# Substitutions in a minibinder against a Pseudomonas SRPBCC family protein

An aspartate on a loop, beside a patch of nonpolar side chains, distinguished the site on the target, an SRPBCC family protein from Pseudomonas. All structures and binding outcomes came from computation, not measurement.

Target sequence: MVLVEYSAGLPCSADQAWKVLREFGGIADWHPAIVKSGIEGEAGILRVGAIRRLALADGAVLRERLTEFDDGGRGLAYVFEESPLPVDGYQARVRVDAVADLVDRCVVRWNARFEVREAGTEAEFEELVRRLIAQGHEGLEGVFRG

Starting minibinder, 73 residues: QPFSLTFELILIKALPRFKEELEAAGYSEEEIERKGEEFKKRMRELRREFPGELDEEEVEEIFERAAEEALRQ

This is the structural model for those sequences.
């Protein structure tokens, strides 16, 4: 079992951050590693079971299924439907928390868990997933600073 | 250089090969871990010298140069 936890702040309210993050198919708008994203199918959206398709600059494709959506709690969760990563049981969550008495700040909490297919590669895949999360958070910072 | 998932997977597959070479040469487990970390760092740095998608020769060149530099560290 590999566990990745990453938390970092944004210079915006929790509602402002969530307004961006709740758009499950819109991740390419802020994540610098992702060049194209969208919800599969015609209906598109905020329904558990929806799949987002992500394309990276190198041609890699991920398909991720939404498993939880908590609009009031500013959180969502998803799993891999299809992925080039050699891991199993991949589950990820993001949640946005307000900072007490700071209306222009929030904390985004990212986590993921999975099993590696090749024993002994846990640290490498932990690092890889952490870097993807960190790059995404840096992209979000860019949305709210410029 | 944009993030490349394909390169990261190449790097993760290359690391065991590099560590096996160090084991065969008699390095301690501590040295293997330290040199393994340096090897990953150098692989990523050298990747930036090759714009676009890598072919097999370029991947092998990056491996050899990264391994060489990690051994000097």
């Amino acid at each position: 079992m590999v566990l990745v936890e990453y938390s970092a702040g944004l210079p915006c309210s929790a509602d402002q951050a969530w307004k961006v993050l709740r758009e499950f198919g819109g991740i390419a708008d802020w994540h610098p590693a992702i060049v194209k994203s969208g919800i599969e199918g015609e209906a598109g959206i905020l329904r558990v079971g929806a799949i987002r398709r992500l394309a990276l600059a190198d041609g890699a494709v991920l398909r991720e299924r939404l498993t939880e959506f908590d609009d009031g709690g500013r959180g969502l969760a998803y799993v891999f439907e299809e992925s080039p990563l050699p891991v199993d049981g991949y589950q990820a969550r993001v949640r946005v928390d307000a900072v007490a008495d700071l209306v222009d700040r929030c904390v985004v909490r990212w986590n993921a868990r999975f099993e590696v297919r090749e024993a002994g590669t846990e640290a490498e895949f932990e690092e890889l997933v952490r870097r993807l999360i960190a790059q995404g958070h840096e992209g979000l910072e860019g949305v709210f600073r410029g | 250089q944009p993030f490349s998932l394909t390169f990261e997977l190449i790097l993760i597959k290359a690391l065991p090969r590099f560590k096996e070479e160090l084991e065969a040469a008699g390095y301690s487990e501590e040295e293997i871990e330290r040199k393994g970390e340096e090897f990953k760092k150098r692989m990523r740095e050298l990747r930036r010298e090759f714009p676009g998608e890598l072919d097999e020769e370029e991947v092998e060149e990056i491996f050899e140069r990264a391994a060489e530099e990690a051994l000097r560290q």

That aspartate, target Asp58, formed hydrogen bonds with binder Ser4, Leu5 and Thr6. Binder Phe3, on the opening loop, and Leu5, Leu9 and Ile12, in helix 1, covered the nonpolar patch. Binder Glu8 paired with target Arg131, and binder Lys40 and Arg44, in helix 2, with target Glu127.

(1) Computationally, the binder carrying p.Ser4Asn/p.Arg44Gln bound less favorably than the starting design. Asn4 rested against target Asp58 without serine's hydrogen bond, while Gln44 gave up the salt bridge to target Glu127 and only grazed Glu124. Either loss may have outweighed new contacts elsewhere, and the starting design remained the lead.

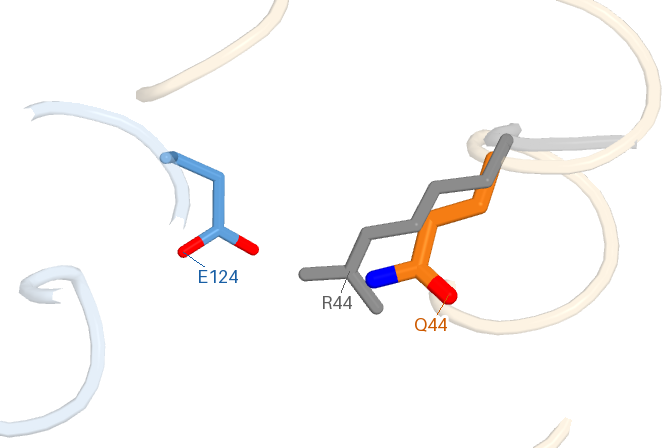
The p.Arg44Gln site, with the old binder laid onto the new pose, shows the old side chain in gray, the new in orange and target Glu124 in blue. The close-ups each come from a single predicted structure, whose polar contacts are dashed; the text goes by what most predictions agree on, which may be fewer bonds.

(2) Predicted binding after p.Leu11Val was better than that of the current lead. Neither side chain at this helix 1 position made steady contact with the target, so the contacts did not explain the gain. Val11 was carried forward.

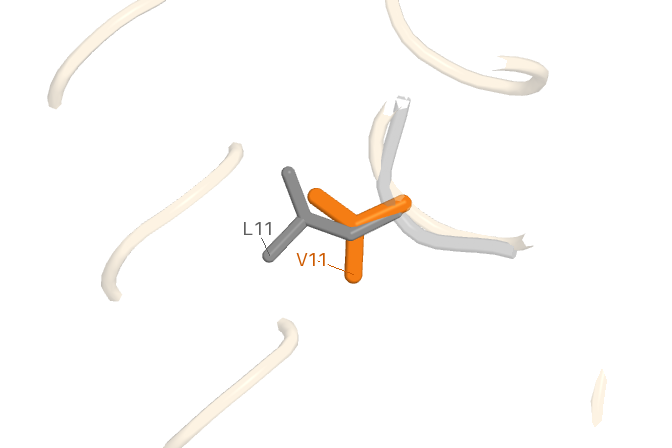
The p.Leu11Val site is shown, with no target residue close enough to draw.

(3) After p.Pro16Ala/p.Asp55Ser, the binder was predicted to bind more tightly. Ala16 brushed target Glu118, where proline had no steady contact, and binder Leu9 gained target Pro84. Binder loop position 55 stayed out of contact. Removing proline may have regularized helix 1, although neither substitution was isolated. Both were kept.

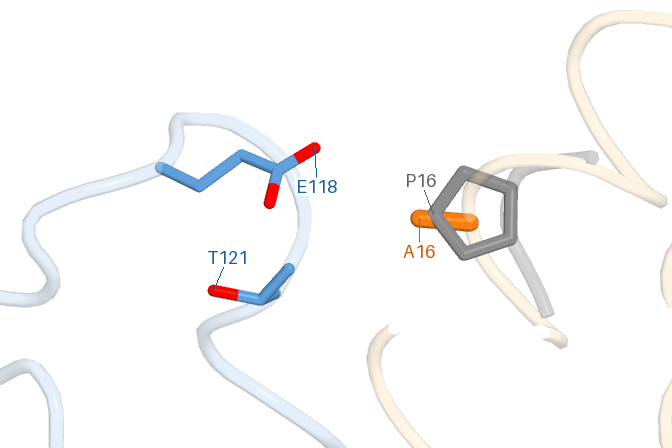
The p.Pro16Ala substitution is shown with target Glu118 and Thr121.

(4) Given p.Leu9Tyr/p.Ala16Val, the binder was expected to bind far worse, and the candidate was dropped. Tyr9 kept target Phe125 but exchanged Pro84 for Pro86, while Val16 grazed target Glu118 and Thr121. The ring may have been too bulky, or valine less suited to the helix.

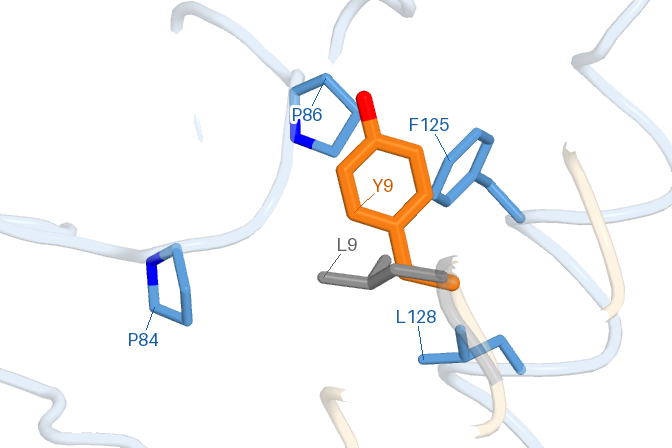
The p.Leu9Tyr substitution appears among target Pro84, Pro86, Phe125 and Leu128.

(5) Our model estimated that p.Ser4Arg diminished binding. Serine had both hydrogen-bonded to and rested against target Asp58, whereas arginine hardly reached it despite its opposite charge. A short hydrogen-bond donor apparently suited this spot better, and Ser4 stayed.

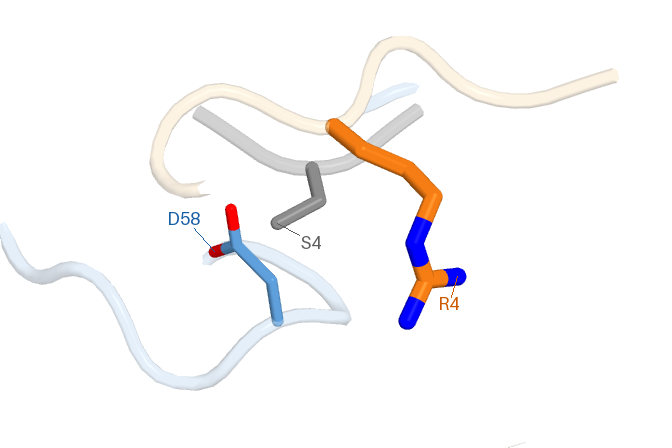
The p.Ser4Arg substitution is shown beside target Asp58.

(6) With p.Ser4Leu/p.Ala16Ser in place, computed binding was weaker than for the current lead. Leu4, which lacks a hydroxyl, lost the hydrogen bond to target Asp58, and Ser16 only skimmed target Glu118 and Thr121. The missing bond was again a plausible cause, and neither substitution was kept.

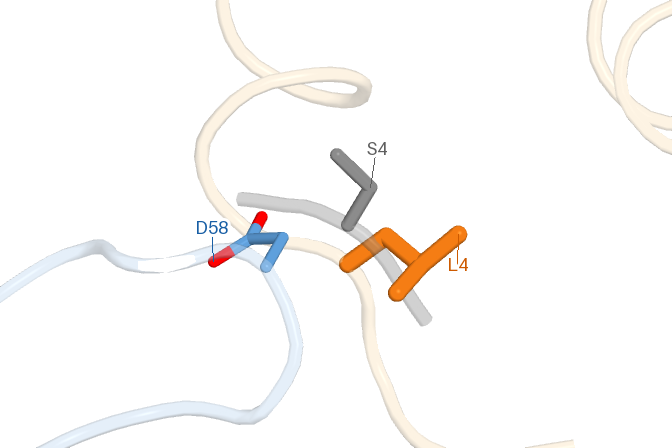
The p.Ser4Leu substitution is shown beside target Asp58.

(7) Computationally, the binder carrying p.Leu9Phe/p.Ala16Ser bound far less favorably than the current lead and was discarded. Phe9 added target Leu85 and Pro86 to leucine's partners, while Ser16 had no steady contact. Broader contact did not explain the decline, but the parallel with tyrosine suggested that rings fitted poorly at binder position 9.

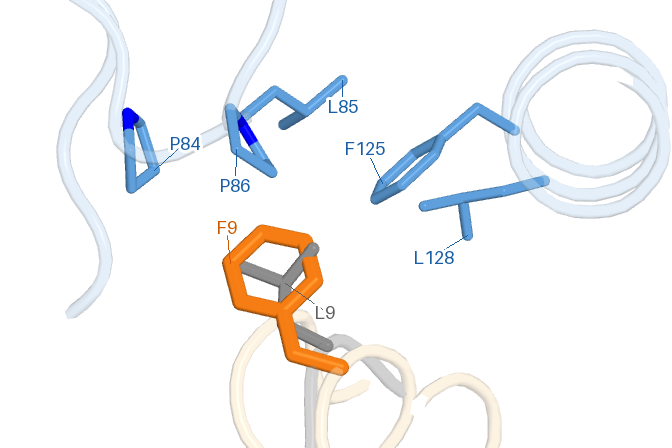
The p.Leu9Phe substitution appears among target Pro84, Leu85, Pro86 and Phe125.

(8) Predicted binding after p.Glu8Trp/p.Ile12Arg was far worse, and the candidate, which could not be placed reliably on the target, was dropped. Binder Glu8 had formed a salt bridge with target Arg131, and Ile12 had lain against target Thr121, Glu124 and Phe125. Losing the bridge or bringing a charge onto nonpolar surface could each have been responsible.

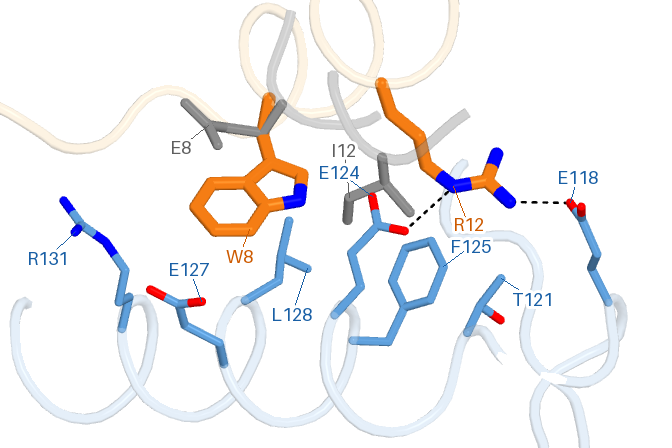
The p.Glu8Trp/p.Ile12Arg pair is shown with target residues including Glu124, Phe125, Leu128 and Arg131.

(9) After p.Val11Leu/p.Ala16Pro, the binder was predicted to bind far more loosely. Neither restored residue touched the target steadily, and binder Ser4 lost its packing against target Asp58. Ser55 alone evidently could not sustain the earlier gains, which may have depended on the shape of helix 1. Val11 and Ala16 stayed.

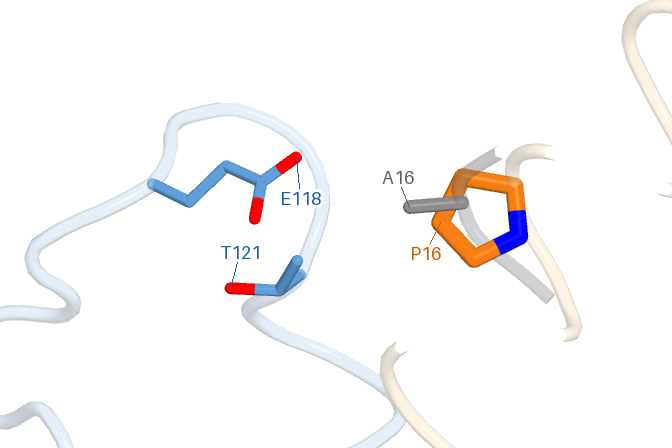
The p.Ala16Pro substitution is shown with target Glu118 and Thr121.

(10) Given p.Ile12Val/p.Arg44Asn, the binder was expected to bind far worse. The shorter Val12 lost target Thr121, and binder Leu5 lost target Leu128. Asn44 removed a like charge near target Arg131 but made no steady contact. Thinner packing may have outweighed that relief, and the current lead stood.

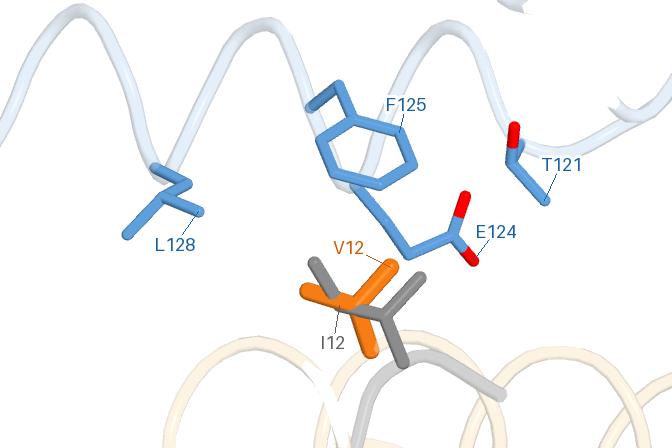
The p.Ile12Val substitution appears among target Thr121, Glu124, Phe125 and Leu128.

(11) Our model estimated that p.Phe3Tyr/p.Glu8Phe greatly diminished binding. Tyr3 kept target Leu128 but lost Leu56 and Leu132. Phe8 lay against target Glu124, Phe125 and Leu128 but could not pair with Arg131. A hydroxyl among leucines and a broken salt bridge were both plausible costs, and neither substitution was kept.

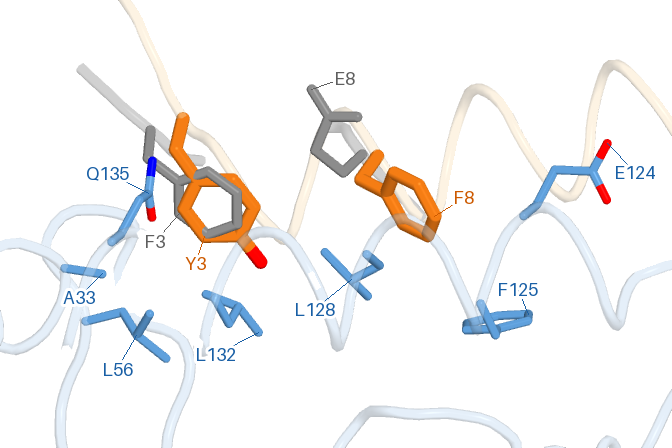
The p.Phe3Tyr/p.Glu8Phe pair is shown with target residues including Leu56, Phe125, Leu128 and Leu132.

(12) With p.Phe3Trp in place, computed binding was about the same as for the current lead. Tryptophan kept target Leu128 and Leu132 and traded Leu56 for Ala33 and Arg131. The exchange appeared roughly even, and Phe3 stayed.

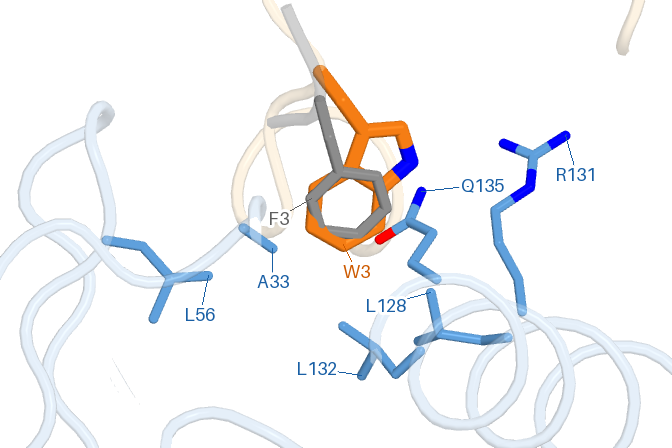
The p.Phe3Trp substitution appears among target Ala33, Leu56, Leu128, Arg131 and Leu132.

(13) Computationally, the binder carrying p.Glu20Lys/p.Glu29Pro bound more favorably than the current lead and replaced it. In helix 1, binder Glu20 had sat near the like-charged target Glu118, with which Lys20 now formed a salt bridge. Position 29, in helix 2, had no steady contact before or after. Turning repulsion into attraction was the likelier explanation, though proline's share was not isolated.

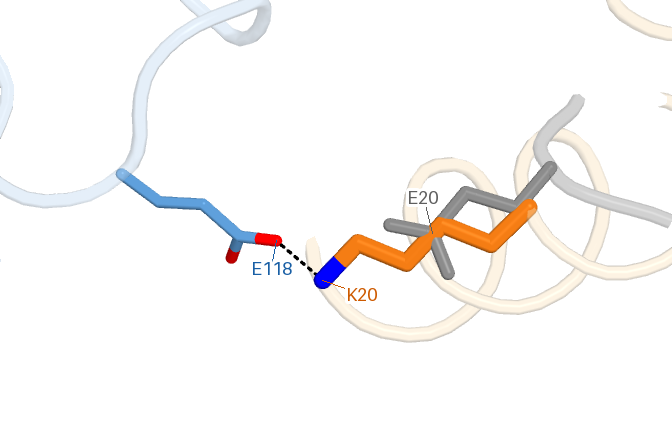
The p.Glu20Lys substitution is shown beside target Glu118.

(14) Predicted binding after p.Phe3Tyr/p.Leu5Phe was far worse than that of the current lead. Tyr3 retained only target Leu132, losing Leu128, Arg131 and Gln135. Phe5 gained target Pro84 but also lost Leu128, as did binder Glu8. The larger side chains may have lifted the binder off that leucine, and both were discarded.

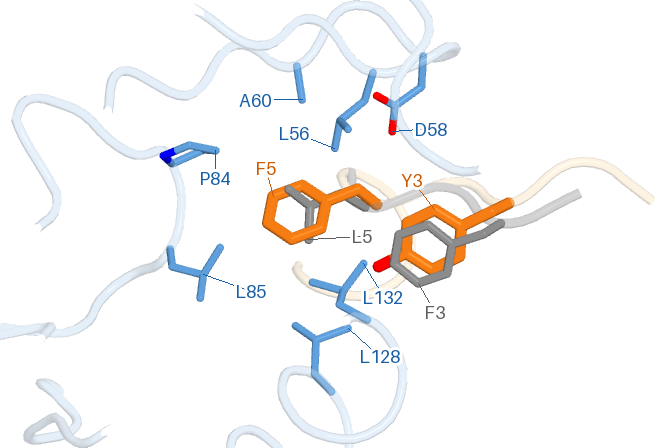
The p.Phe3Tyr/p.Leu5Phe pair is shown with target residues including Asp58, Pro84, Leu128 and Leu132.

(15) After p.Val59Ile, the binder was predicted to bind as before. Neither residue at this helix 3 position contacted the target steadily, consistent with a neutral outcome. Val59 stayed.

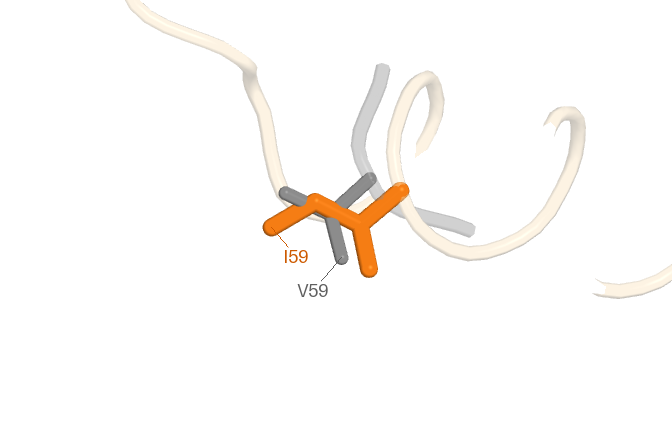
The p.Val59Ile site is shown, with no target residue close enough to draw.

(16) Given p.Phe3Trp, now alongside Lys20 and Pro29, the binder was expected to bind much like the current lead. Trp3 held target Leu128, Arg131 and Leu132 but not Gln135, and binder Leu5 lost target Ala60. The larger ring again seemed tolerated without benefit and was not kept.

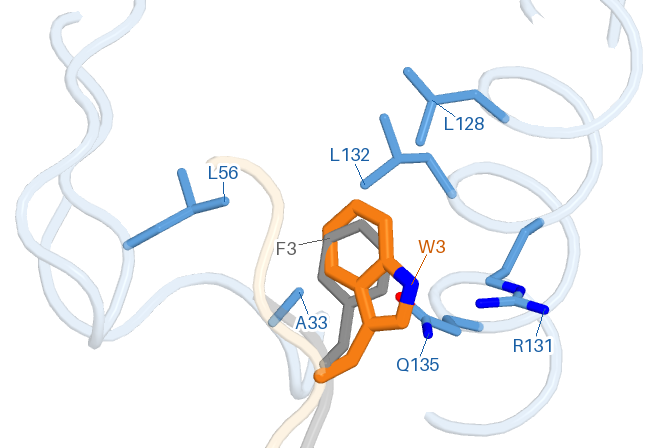
The p.Phe3Trp substitution appears among target Leu128, Arg131, Leu132 and Gln135.

(17) Our model estimated that p.Leu15Val/p.Lys40Gln diminished binding. Val15, in helix 1, preserved leucine's contact with target Glu124, but Gln40 only grazed target Glu124 and Glu127, with which lysine had formed salt bridges. Losing the positive charge probably contributed, and the candidate was dropped.

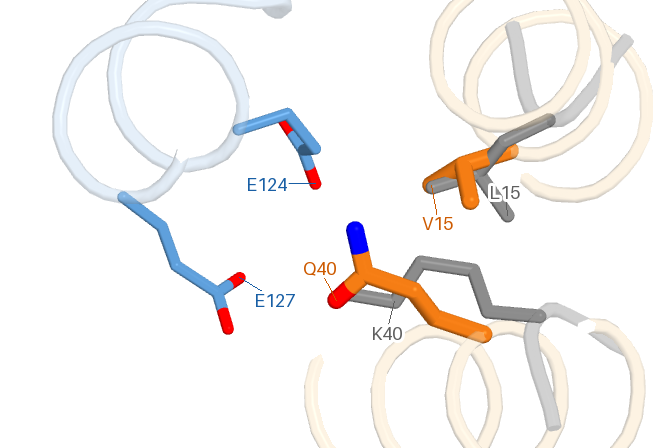
The p.Leu15Val/p.Lys40Gln pair is shown with target Glu124 and Glu127.

(18) With p.Leu5Phe/p.Phe7Leu in place, computed binding was far weaker. Phe5 kept the backbone hydrogen bond to target Asp58 and gained Pro84 and Leu132, but again lost Leu128. Binder position 7 stayed out of contact, and Lys20 lost its bridge to target Glu118. The new ring may have shifted helix 1, and the current lead stood.

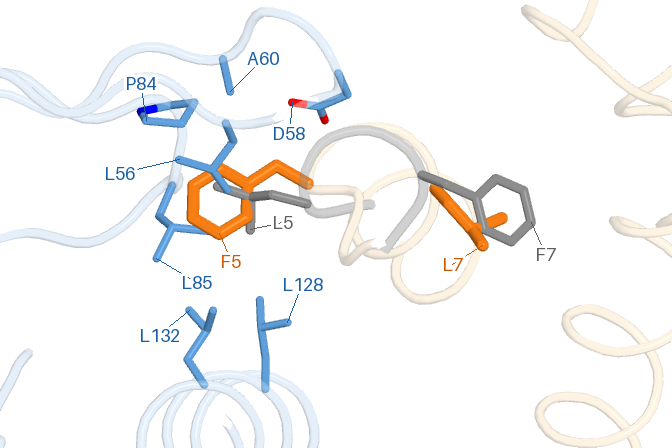
The p.Leu5Phe/p.Phe7Leu pair is shown with target residues including Asp58, Pro84, Leu128 and Leu132.

(19) Computationally, the binder carrying p.Leu5Glu/p.Lys20Glu bound far less favorably, found no reliable position on the target and was discarded. Binder Leu5 had nestled among target Leu56, Ala60, Leu85 and Leu128, where burying a carboxylate would probably be costly. Glu20 presumably also restored repulsion with target Glu118.

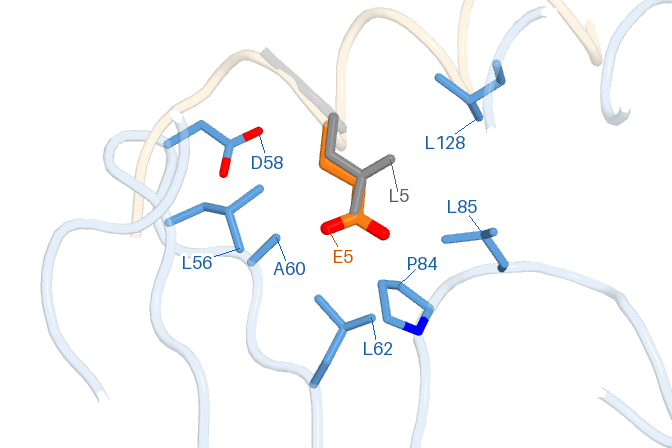
The p.Leu5Glu substitution, with the variant laid onto the earlier design's pose, appears among target Leu56, Ala60, Leu85 and Leu128.

The best design was candidate 13, which carried p.Leu11Val/p.Pro16Ala/p.Glu20Lys/p.Glu29Pro/p.Asp55Ser. Its interface was modelled with confidence, and it was predicted to bind far better than the starting design.

Final sequence: QPFSLTFELIVIKALARFKKELEAAGYSPEEIERKGEEFKKRMRELRREFPGELSEEEVEEIFERAAEEALRQ

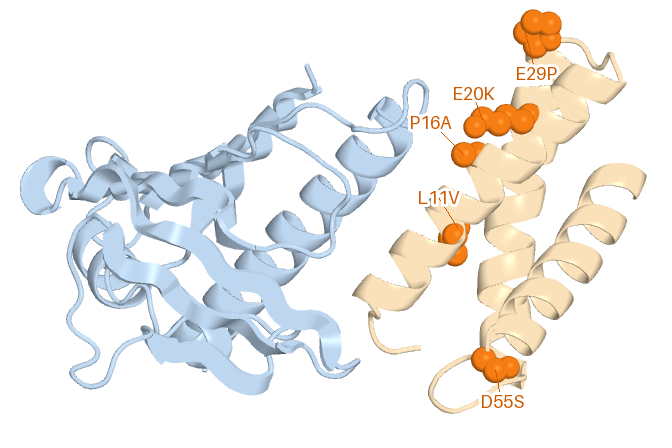
The whole final complex is shown with the target in pale blue, the binder in pale orange and side chains that differ from the start as orange spheres.

The predictions favored a binder that covered the target's nonpolar patch with closely fitting side chains: phenylalanine or tryptophan at binder position 3, leucine at 5 and 9, and isoleucine at 12. Around these, they favored binder Ser4 hydrogen-bonded to target Asp58, alongside the unvaried Thr6. They also favored complementary charges, with binder Glu8 facing target Arg131, binder Lys20 facing target Glu118, and binder Lys40 facing target Glu124 and Glu127. Binder Val11 and Ala16 were preferred despite little direct contact.

The predictions disfavored candidates with tyrosine at binder position 3, larger residues at 4, rings at 5, 8 or 9, charges at 5 or 12, valine at 12, proline at 16, or neutral amides at 40 or 44. Most of these came in paired substitutions, so their individual costs remained inferences.